The target is the regulatory protein RecX from Pseudohongiella nitratireducens.

Target sequence: MQSESQPDSGQGSRHHDDVDKTLVTALRRRAMDYLARREHSRLELELKLNKAFPGTSVELRSSVLDQLELDNLLSDTRFCEAFLNSRVERGYGPRMIRFELNQRGVREQVVEEVFVGADIDWRDVIFRLASRRGLDLVGDNKSALSIRDWQRHQRYFMSRGFSPEIINCVRELLDIHR

Starting binder, a 67-residue minibinder: MEEQAEKVAEIIMELNEGKLTEEEAFDIAYKALKEINELSGGEQQYSDEQLRYIAFGALDDAEEELE

Modelled complex:
Amino acid sequence: MQSESQPDSGQGSRHHDDVDKTLVTALRRRAMDYLARREHSRLELELKLNKAFPGTSVELRSSVLDQLELDNLLSDTRFCEAFLNSRVERGYGPRMIRFELNQRGVREQVVEEVFVGADIDWRDVIFRLASRRGLDLVGDNKSALSIRDWQRHQRYFMSRGFSPEIINCVRELLDIHR
Amino acid sequence: MEEQAEKVAEIIMELNEGKLTEEEAFDIAYKALKEINELSGGEQQYSDEQLRYIAFGALDDAEEELE
Repeated sequence: MQSESQPDSGQGSRHHDDVDKTLVTALRRRAMDYLARREHSRLELELKLNKAFPGTSVELRSSVLDQLELDNLLSDTRFCEAFLNSRVERGYGPRMIRFELNQRGVREQVVEEVFVGADIDWRDVIFRLASRRGLDLVGDNKSALSIRDWQRHQRYFMSRGFSPEIINCVRELLDIHR
Repeated sequence: MEEQAEKVAEIIMELNEGKLTEEEAFDIAYKALKEINELSGGEQQYSDEQLRYIAFGALDDAEEELE
């Protein structure tokens, strides 16, 4: 049962304001549901909200995101830190992580500050990844590989975002033959 | 490109039902994205290295969402 009375003067403008307040509430609720699961970049969240509410204006979604940033619920820096930690634990290299952060709209200055502060030992990261791939890097039973087998692993490490210099650290520990 | 990568990854995860290795799923996703990139032309050309990153990331994201 509807109990609302009809608005009076200037009603077109007031009617739009009521719709906007309803949309803002819905957008904010959806955004907080996403953020409750994990950190998001501003761009990532904008894209998700646009997909979920395709009829909303850029200005309306931006106002919601602005307020979430003011409330400290949305932070590109925290997203960057969480993303970096997660990718490192999963055995990804810095080239891929930097690319992914850029694609998610994190500014280069933020990425650099976070990378510097994290001070990750990429040799340790790639050695653990290599071990999980079955490569023995230590002791008398160093893995012996054909050059074709090594090229397959090298391609894998490159697609994981490791630089040639870091990959060579693994190569130097192996016995590679023709 | 990212929206297309999300769809490709979702399809692979849905149809895979655990039959594909990580390497096989990645290879399928990468090849699909490479074809899309070639058909696009213009401003949004990605290198092979970047396409591999996009494929890995999309499969990773799709796997997390299914859990």

Every structure and binding effect described here is a computed prediction, not a measurement.

## Candidate 1: Y46→F and Y53→Q

The starting binder has no reliable pose on RecX, so neither its loop residue Y46 nor Y53, in helix 3, has a known partner. With both swapped, predicted affinity falls. The candidate also fails to settle on the target, leaving no contacts to explain the drop.

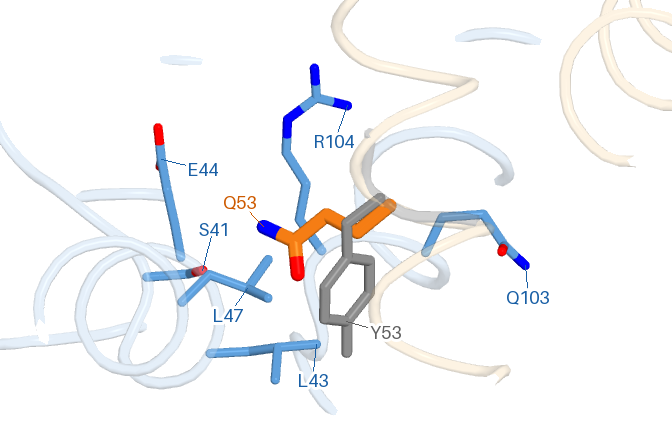
Y53→Q near RecX L43, L47, Q103 and R104, with the old side chain gray, the new one orange and target residues blue. The close-ups each come from a single predicted structure, whose polar contacts are dashed; the description keeps to bonds found in a majority of the models.

## Candidate 2: Y53→S and I54→D

Two neighbors in helix 3, neither with established contacts, become small and polar. This scores below the starting design, and the pose stays uncertain. Removing hydrophobic surface may leave the helix less to bind with.

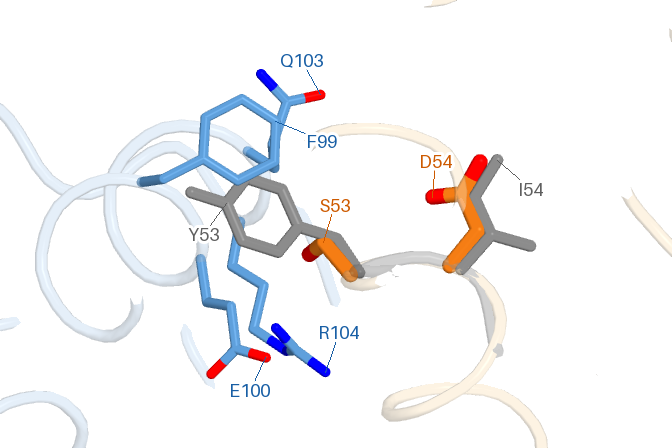
Y53→S and I54→D with RecX F99, E100, Q103 and R104.

## Candidate 3: Y53→D and D61→N

A negative charge moves along helix 3, from position 61 to 53, still with no known partners for either. The result is a predicted loss, and no dependable binding mode emerges to account for it.

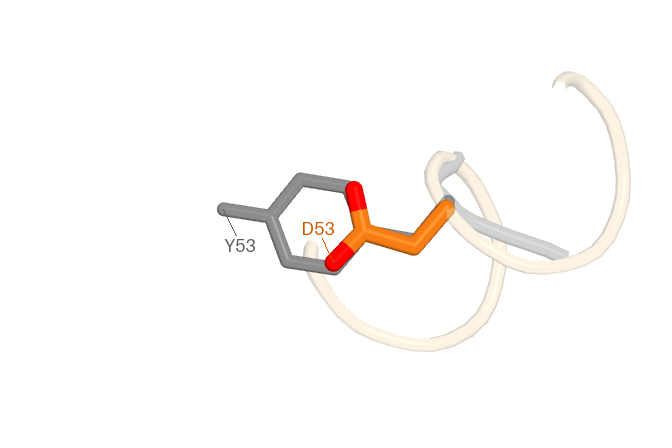
Y53→D, with no target residue near enough to draw.

## Candidate 4: E23→R and I54→L

The charge of E23 in helix 2 is reversed, and I54 becomes its isomer; neither has a defined contact. Predicted affinity drops, for reasons the unresolved pose cannot reveal. The starting design remains the incumbent, the best so far.

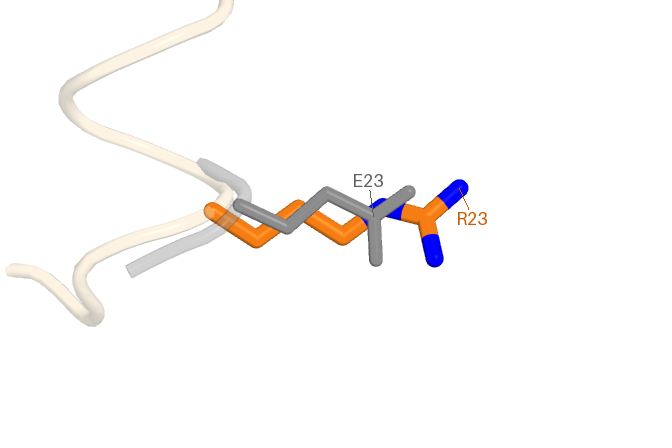
E23→R, with no target residue in range.

## Candidate 5: Y53→F and F56→N

In helix 3 of the still unplaced binder, Y53 loses its hydroxyl and F56 trades its ring for an amide. The pair is predicted to stabilize the complex, and the candidate becomes the incumbent.

A credible pose now appears. F53 nestles among RecX R95, M96, F99, S159 and G161, while N56 lies against the target's Y92 and M96 and hydrogen-bonds to the backbone of S159. A nonpolar ring in the pocket and a polar group beside it plausibly suit this surface, though their contributions cannot be separated.

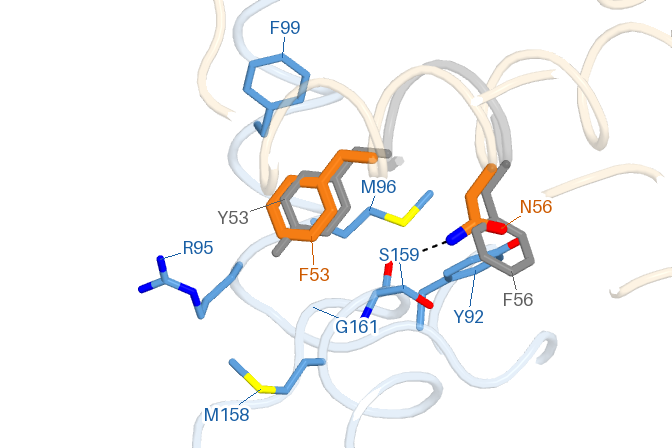
Y53→F and F56→N with RecX Y92, R95, M96, F99, S159 and G161.

## Candidate 6: L15→F and E17→D

Neither L15, in helix 1, nor the loop residue E17 makes lasting contact with RecX. Predicted affinity is essentially unchanged, and the incumbent stays. The replacements also miss the target, which probably explains why they matter so little in this pose.

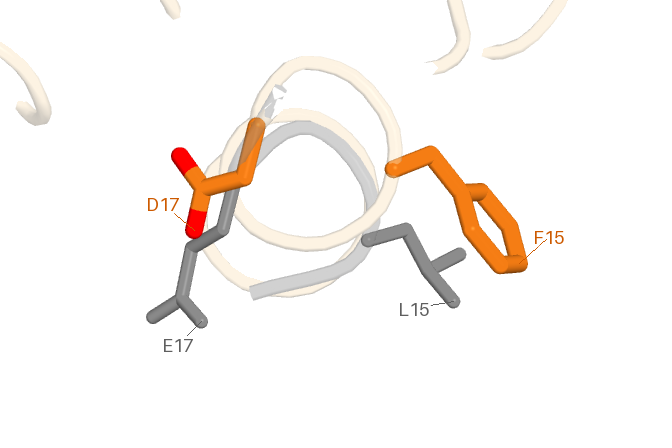
L15→F and E17→D, with no target residue close by.

## Candidate 7: G57→H and E64→W

Both swaps add bulk to helix 3, where G57 grazes RecX R87, M96 and E100, and E64 brushes R90. The candidate scores below the incumbent and loses its defined pose. Histidine may not fit where glycine faced the target, and tryptophan gives up a negative charge near an arginine.

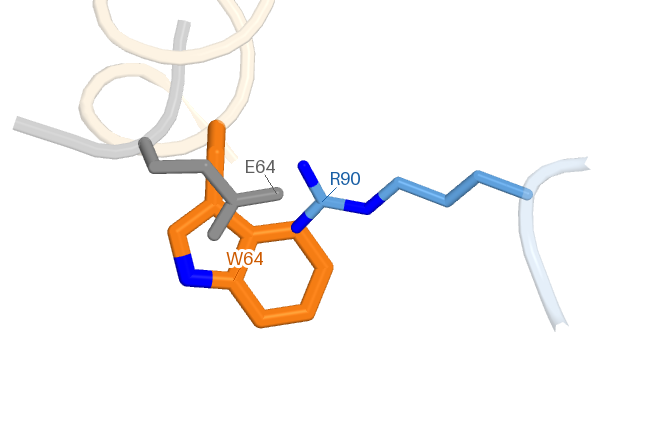
E64→W beside RecX R90.

## Candidate 8: F53→W and N56→D

F53 occupies the pocket by RecX M96 and F99, and N56 bonds to the target's S159 backbone. Swapping both is predicted to destabilize the complex, and the pose becomes unreliable. Tryptophan may be too large for the pocket, while aspartate cannot donate a hydrogen bond as asparagine can.

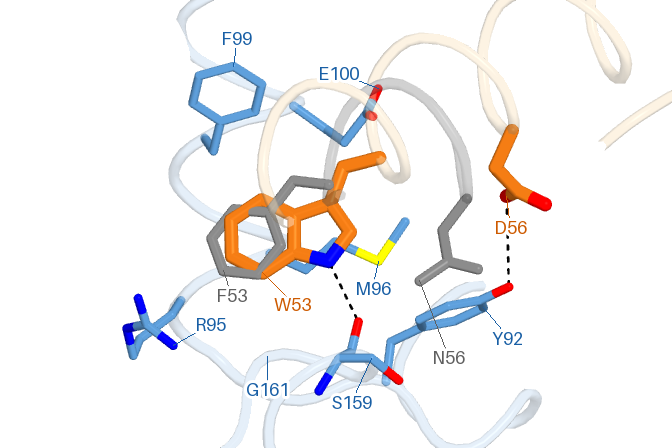
F53→W and N56→D with RecX Y92, R95, M96, F99 and S159.

## Candidate 9: E49→P and I54→V

Early in helix 3, E49 forms a salt bridge with RecX R95, and I54 rests on the target's F99. Predicted affinity falls, and the binder no longer docks convincingly. Proline cannot keep the salt bridge and valine offers less packing surface, so either could be responsible.

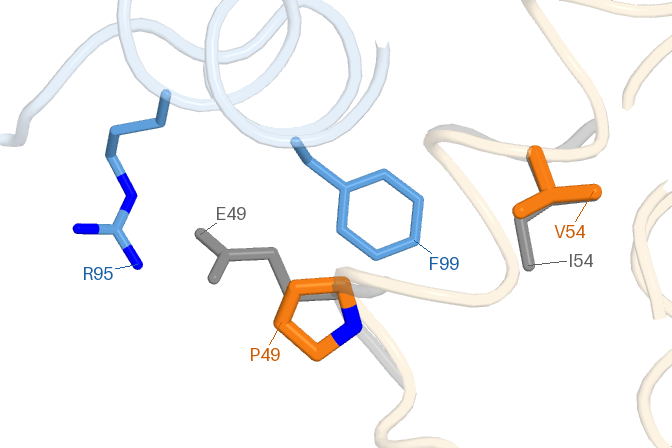
E49→P and I54→V with RecX R95 and F99.

## Candidate 10: E17→D and R52→G

The loop residue E17 has no regular partner, while R52 in helix 3 leans on RecX S159. These swaps bring a large predicted gain, and both carry forward in the new incumbent.

D17 only skims the target's R152, and G52 hardly reaches S159, but the whole binder shifts. Its E14 gains a salt bridge with RecX R155, and its I36 and L39 meet Q103, while N56 gives up M96 and the S159 backbone bond. Removing a long, positive side chain may let the binder reseat on this arginine-rich surface. E17→D made no apparent difference in candidate 6, which points toward R52→G, although neither swap was tested alone.

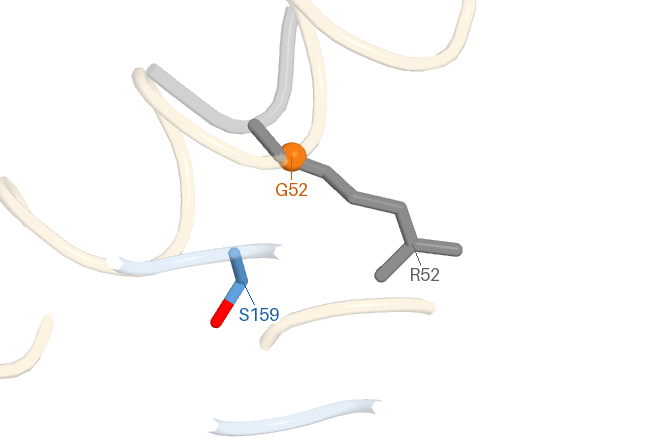
R52→G beside RecX S159.

## Candidate 11: D17→E and D61→K

D17 lightly touches RecX R152, and D61 in helix 3 forms a salt bridge with R90. After the swaps, predicted affinity falls sharply.

Neither new residue holds on to the target, and the pose moves. The binder's E22, E23 and F26 find RecX R160, R133 and S159, but the recently gained R155 and Q103 contacts vanish. A lysine repelled by R90 is the likeliest cause.

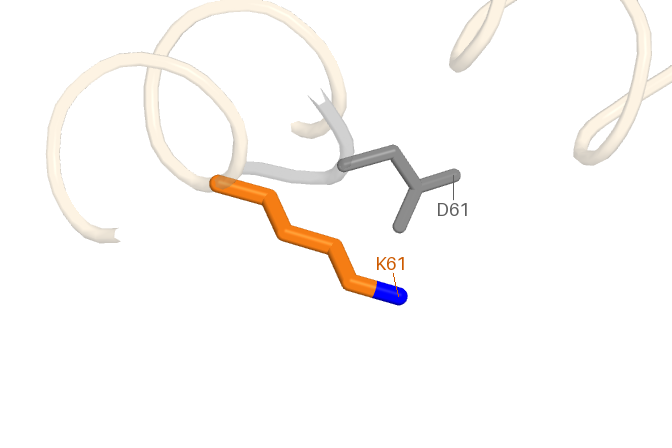
D61→K, with no target residue near enough to draw.

## Candidate 12: L15→V and E49→R

In the incumbent's pose, L15 sits against RecX Y156 and E49 pairs with R95. This candidate scores far below it.

The binder docks differently, with V15 on the target's R90 and Y92, and R49 just glancing off M96 and F99. Replacing a salt bridge with like charges probably disfavors the earlier pose, and the shorter valine may contribute.

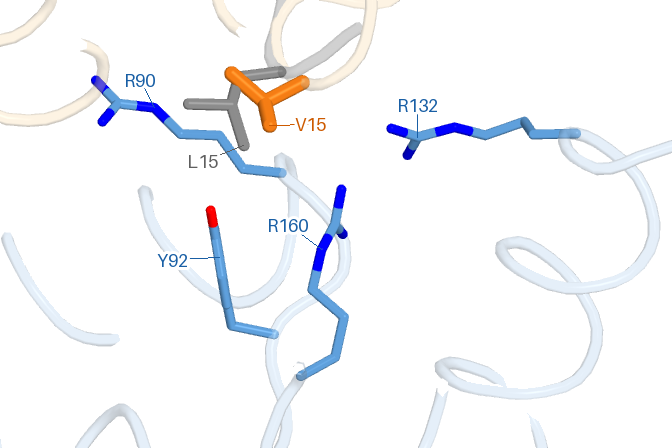
L15→V with RecX R90, Y92, R132 and R160.

## Candidate 13: I36→A and L39→V

Two side chains shrink in helix 2, where I36 contacts RecX F99 and Q103, and L39 contacts Q103 and R104. Predicted affinity rises, making this the incumbent.

The backbone of A36 hydrogen-bonds to the target's Q103, V39 keeps both of leucine's partners, and the binder's S40 now reaches Q103 too. Smaller side chains seem to let the helix approach more closely, though the credit belongs to the pair.

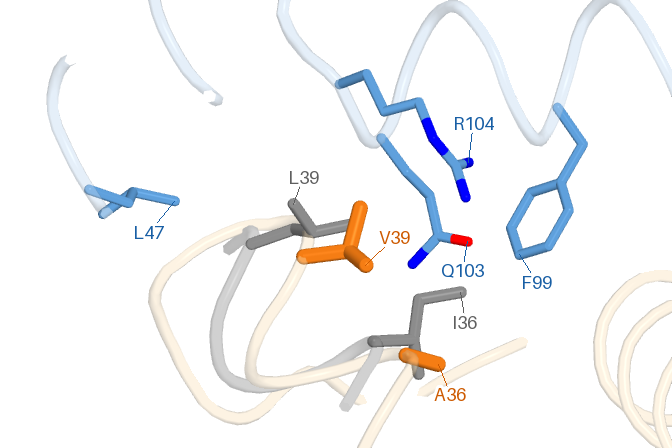
I36→A and L39→V with RecX L47, F99, Q103 and R104.

## Candidate 14: Y46→F and F53→Y

One hydroxyl is removed and another added. Y46 lies on RecX F99 and hydrogen-bonds to Q103, while F53 fills its pocket. The exchange is a predicted loss.

F46 keeps F99 but cannot bond to Q103. Y53 touches the same residues as phenylalanine, yet the salt bridge from the binder's E49 to RecX R95 disappears. Losing these polar links probably explains the decline.

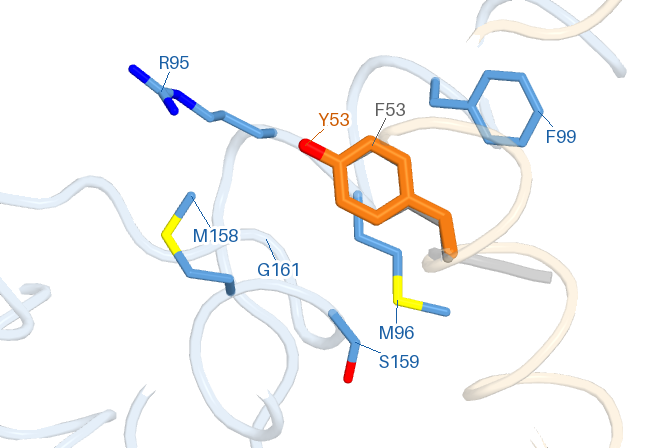
F53→Y with RecX R95, M96, F99, S159 and G161.

## Candidate 15: V39→F and G52→R

V39 sits against RecX Q103 and R104, and G52 is only just within reach of S159. Enlarging both is predicted to destabilize the complex substantially.

F39 adds the target's L43, E44 and L47, R52 returns to S159, and N56 regains M96. However, the binder's L15 leaves S159, S40 leaves Q103, and Y46 loses its hydrogen bond. The added bulk may wedge the surfaces apart, so new contacts need not mean a better fit.

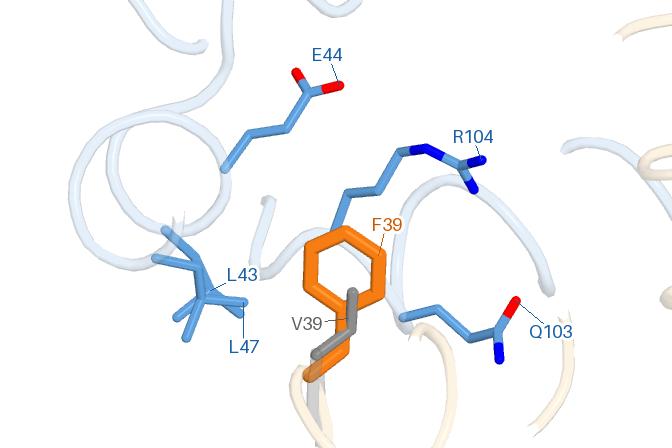
V39→F with RecX L43, E44, L47, Q103 and R104.

## Candidate 16: V39→I and F53→R

V39 borders RecX Q103 and R104, and F53 is lodged among R95, M96, F99, S159 and G161. With these swaps predicted affinity plunges, and no trustworthy pose remains. Putting a positive charge in a largely nonpolar pocket beside R95 looks the more disruptive change, though it is not isolated.

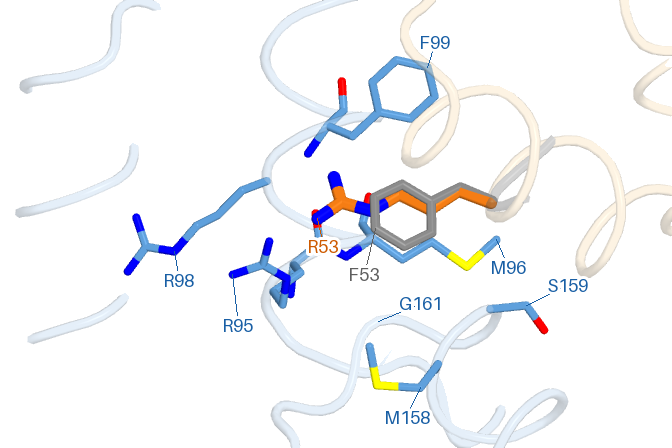
F53→R with RecX R95, M96, R98, F99, S159 and G161.

## What RecX wants from a binder

The best design overall is candidate 13, which carries E17→D, I36→A, L39→V, R52→G, Y53→F and F56→N. It scores far above the start and has a confidently predicted interface.

Final binder: MEEQAEKVAEIIMELNDGKLTEEEAFDIAYKALKEANEVSGGEQQYSDEQLGFIANGALDDAEEELE

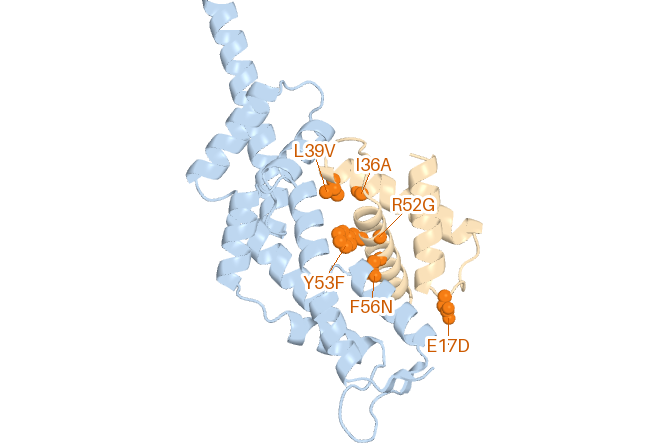
The final complex, with RecX pale blue, the binder pale orange and side chains that differ from the start as orange spheres.

The predictions favor a hydrophobic center on the binder's helix 3. Phenylalanine at 53 fills the pocket formed by RecX R95, M96, F99, S159 and G161, while the binder's Y46, Q50 and I54 gather around F99. From helix 1, L15 covers the target's Y156 and S159.

Around that center, they favor acids facing the target's arginines: E49 with R95, D60 with R90 and R160, and D61 and E64 with R90. Hydrogen bonds complete the fit, from the binder's Y46 and A36 backbone to RecX Q103, from N56 to S159 and R160, and from D60 to Y92. Compact side chains appear to suit binder positions 36, 39, 52 and 57.

Since every swap came in a pair, single-position lessons remain inferences. The predictions argue against positive charge at binder positions 49, 52, 53 and 61, large rings at 39 and 57, dropping the hydroxyl of Y46, and replacing F53 with anything larger or more polar.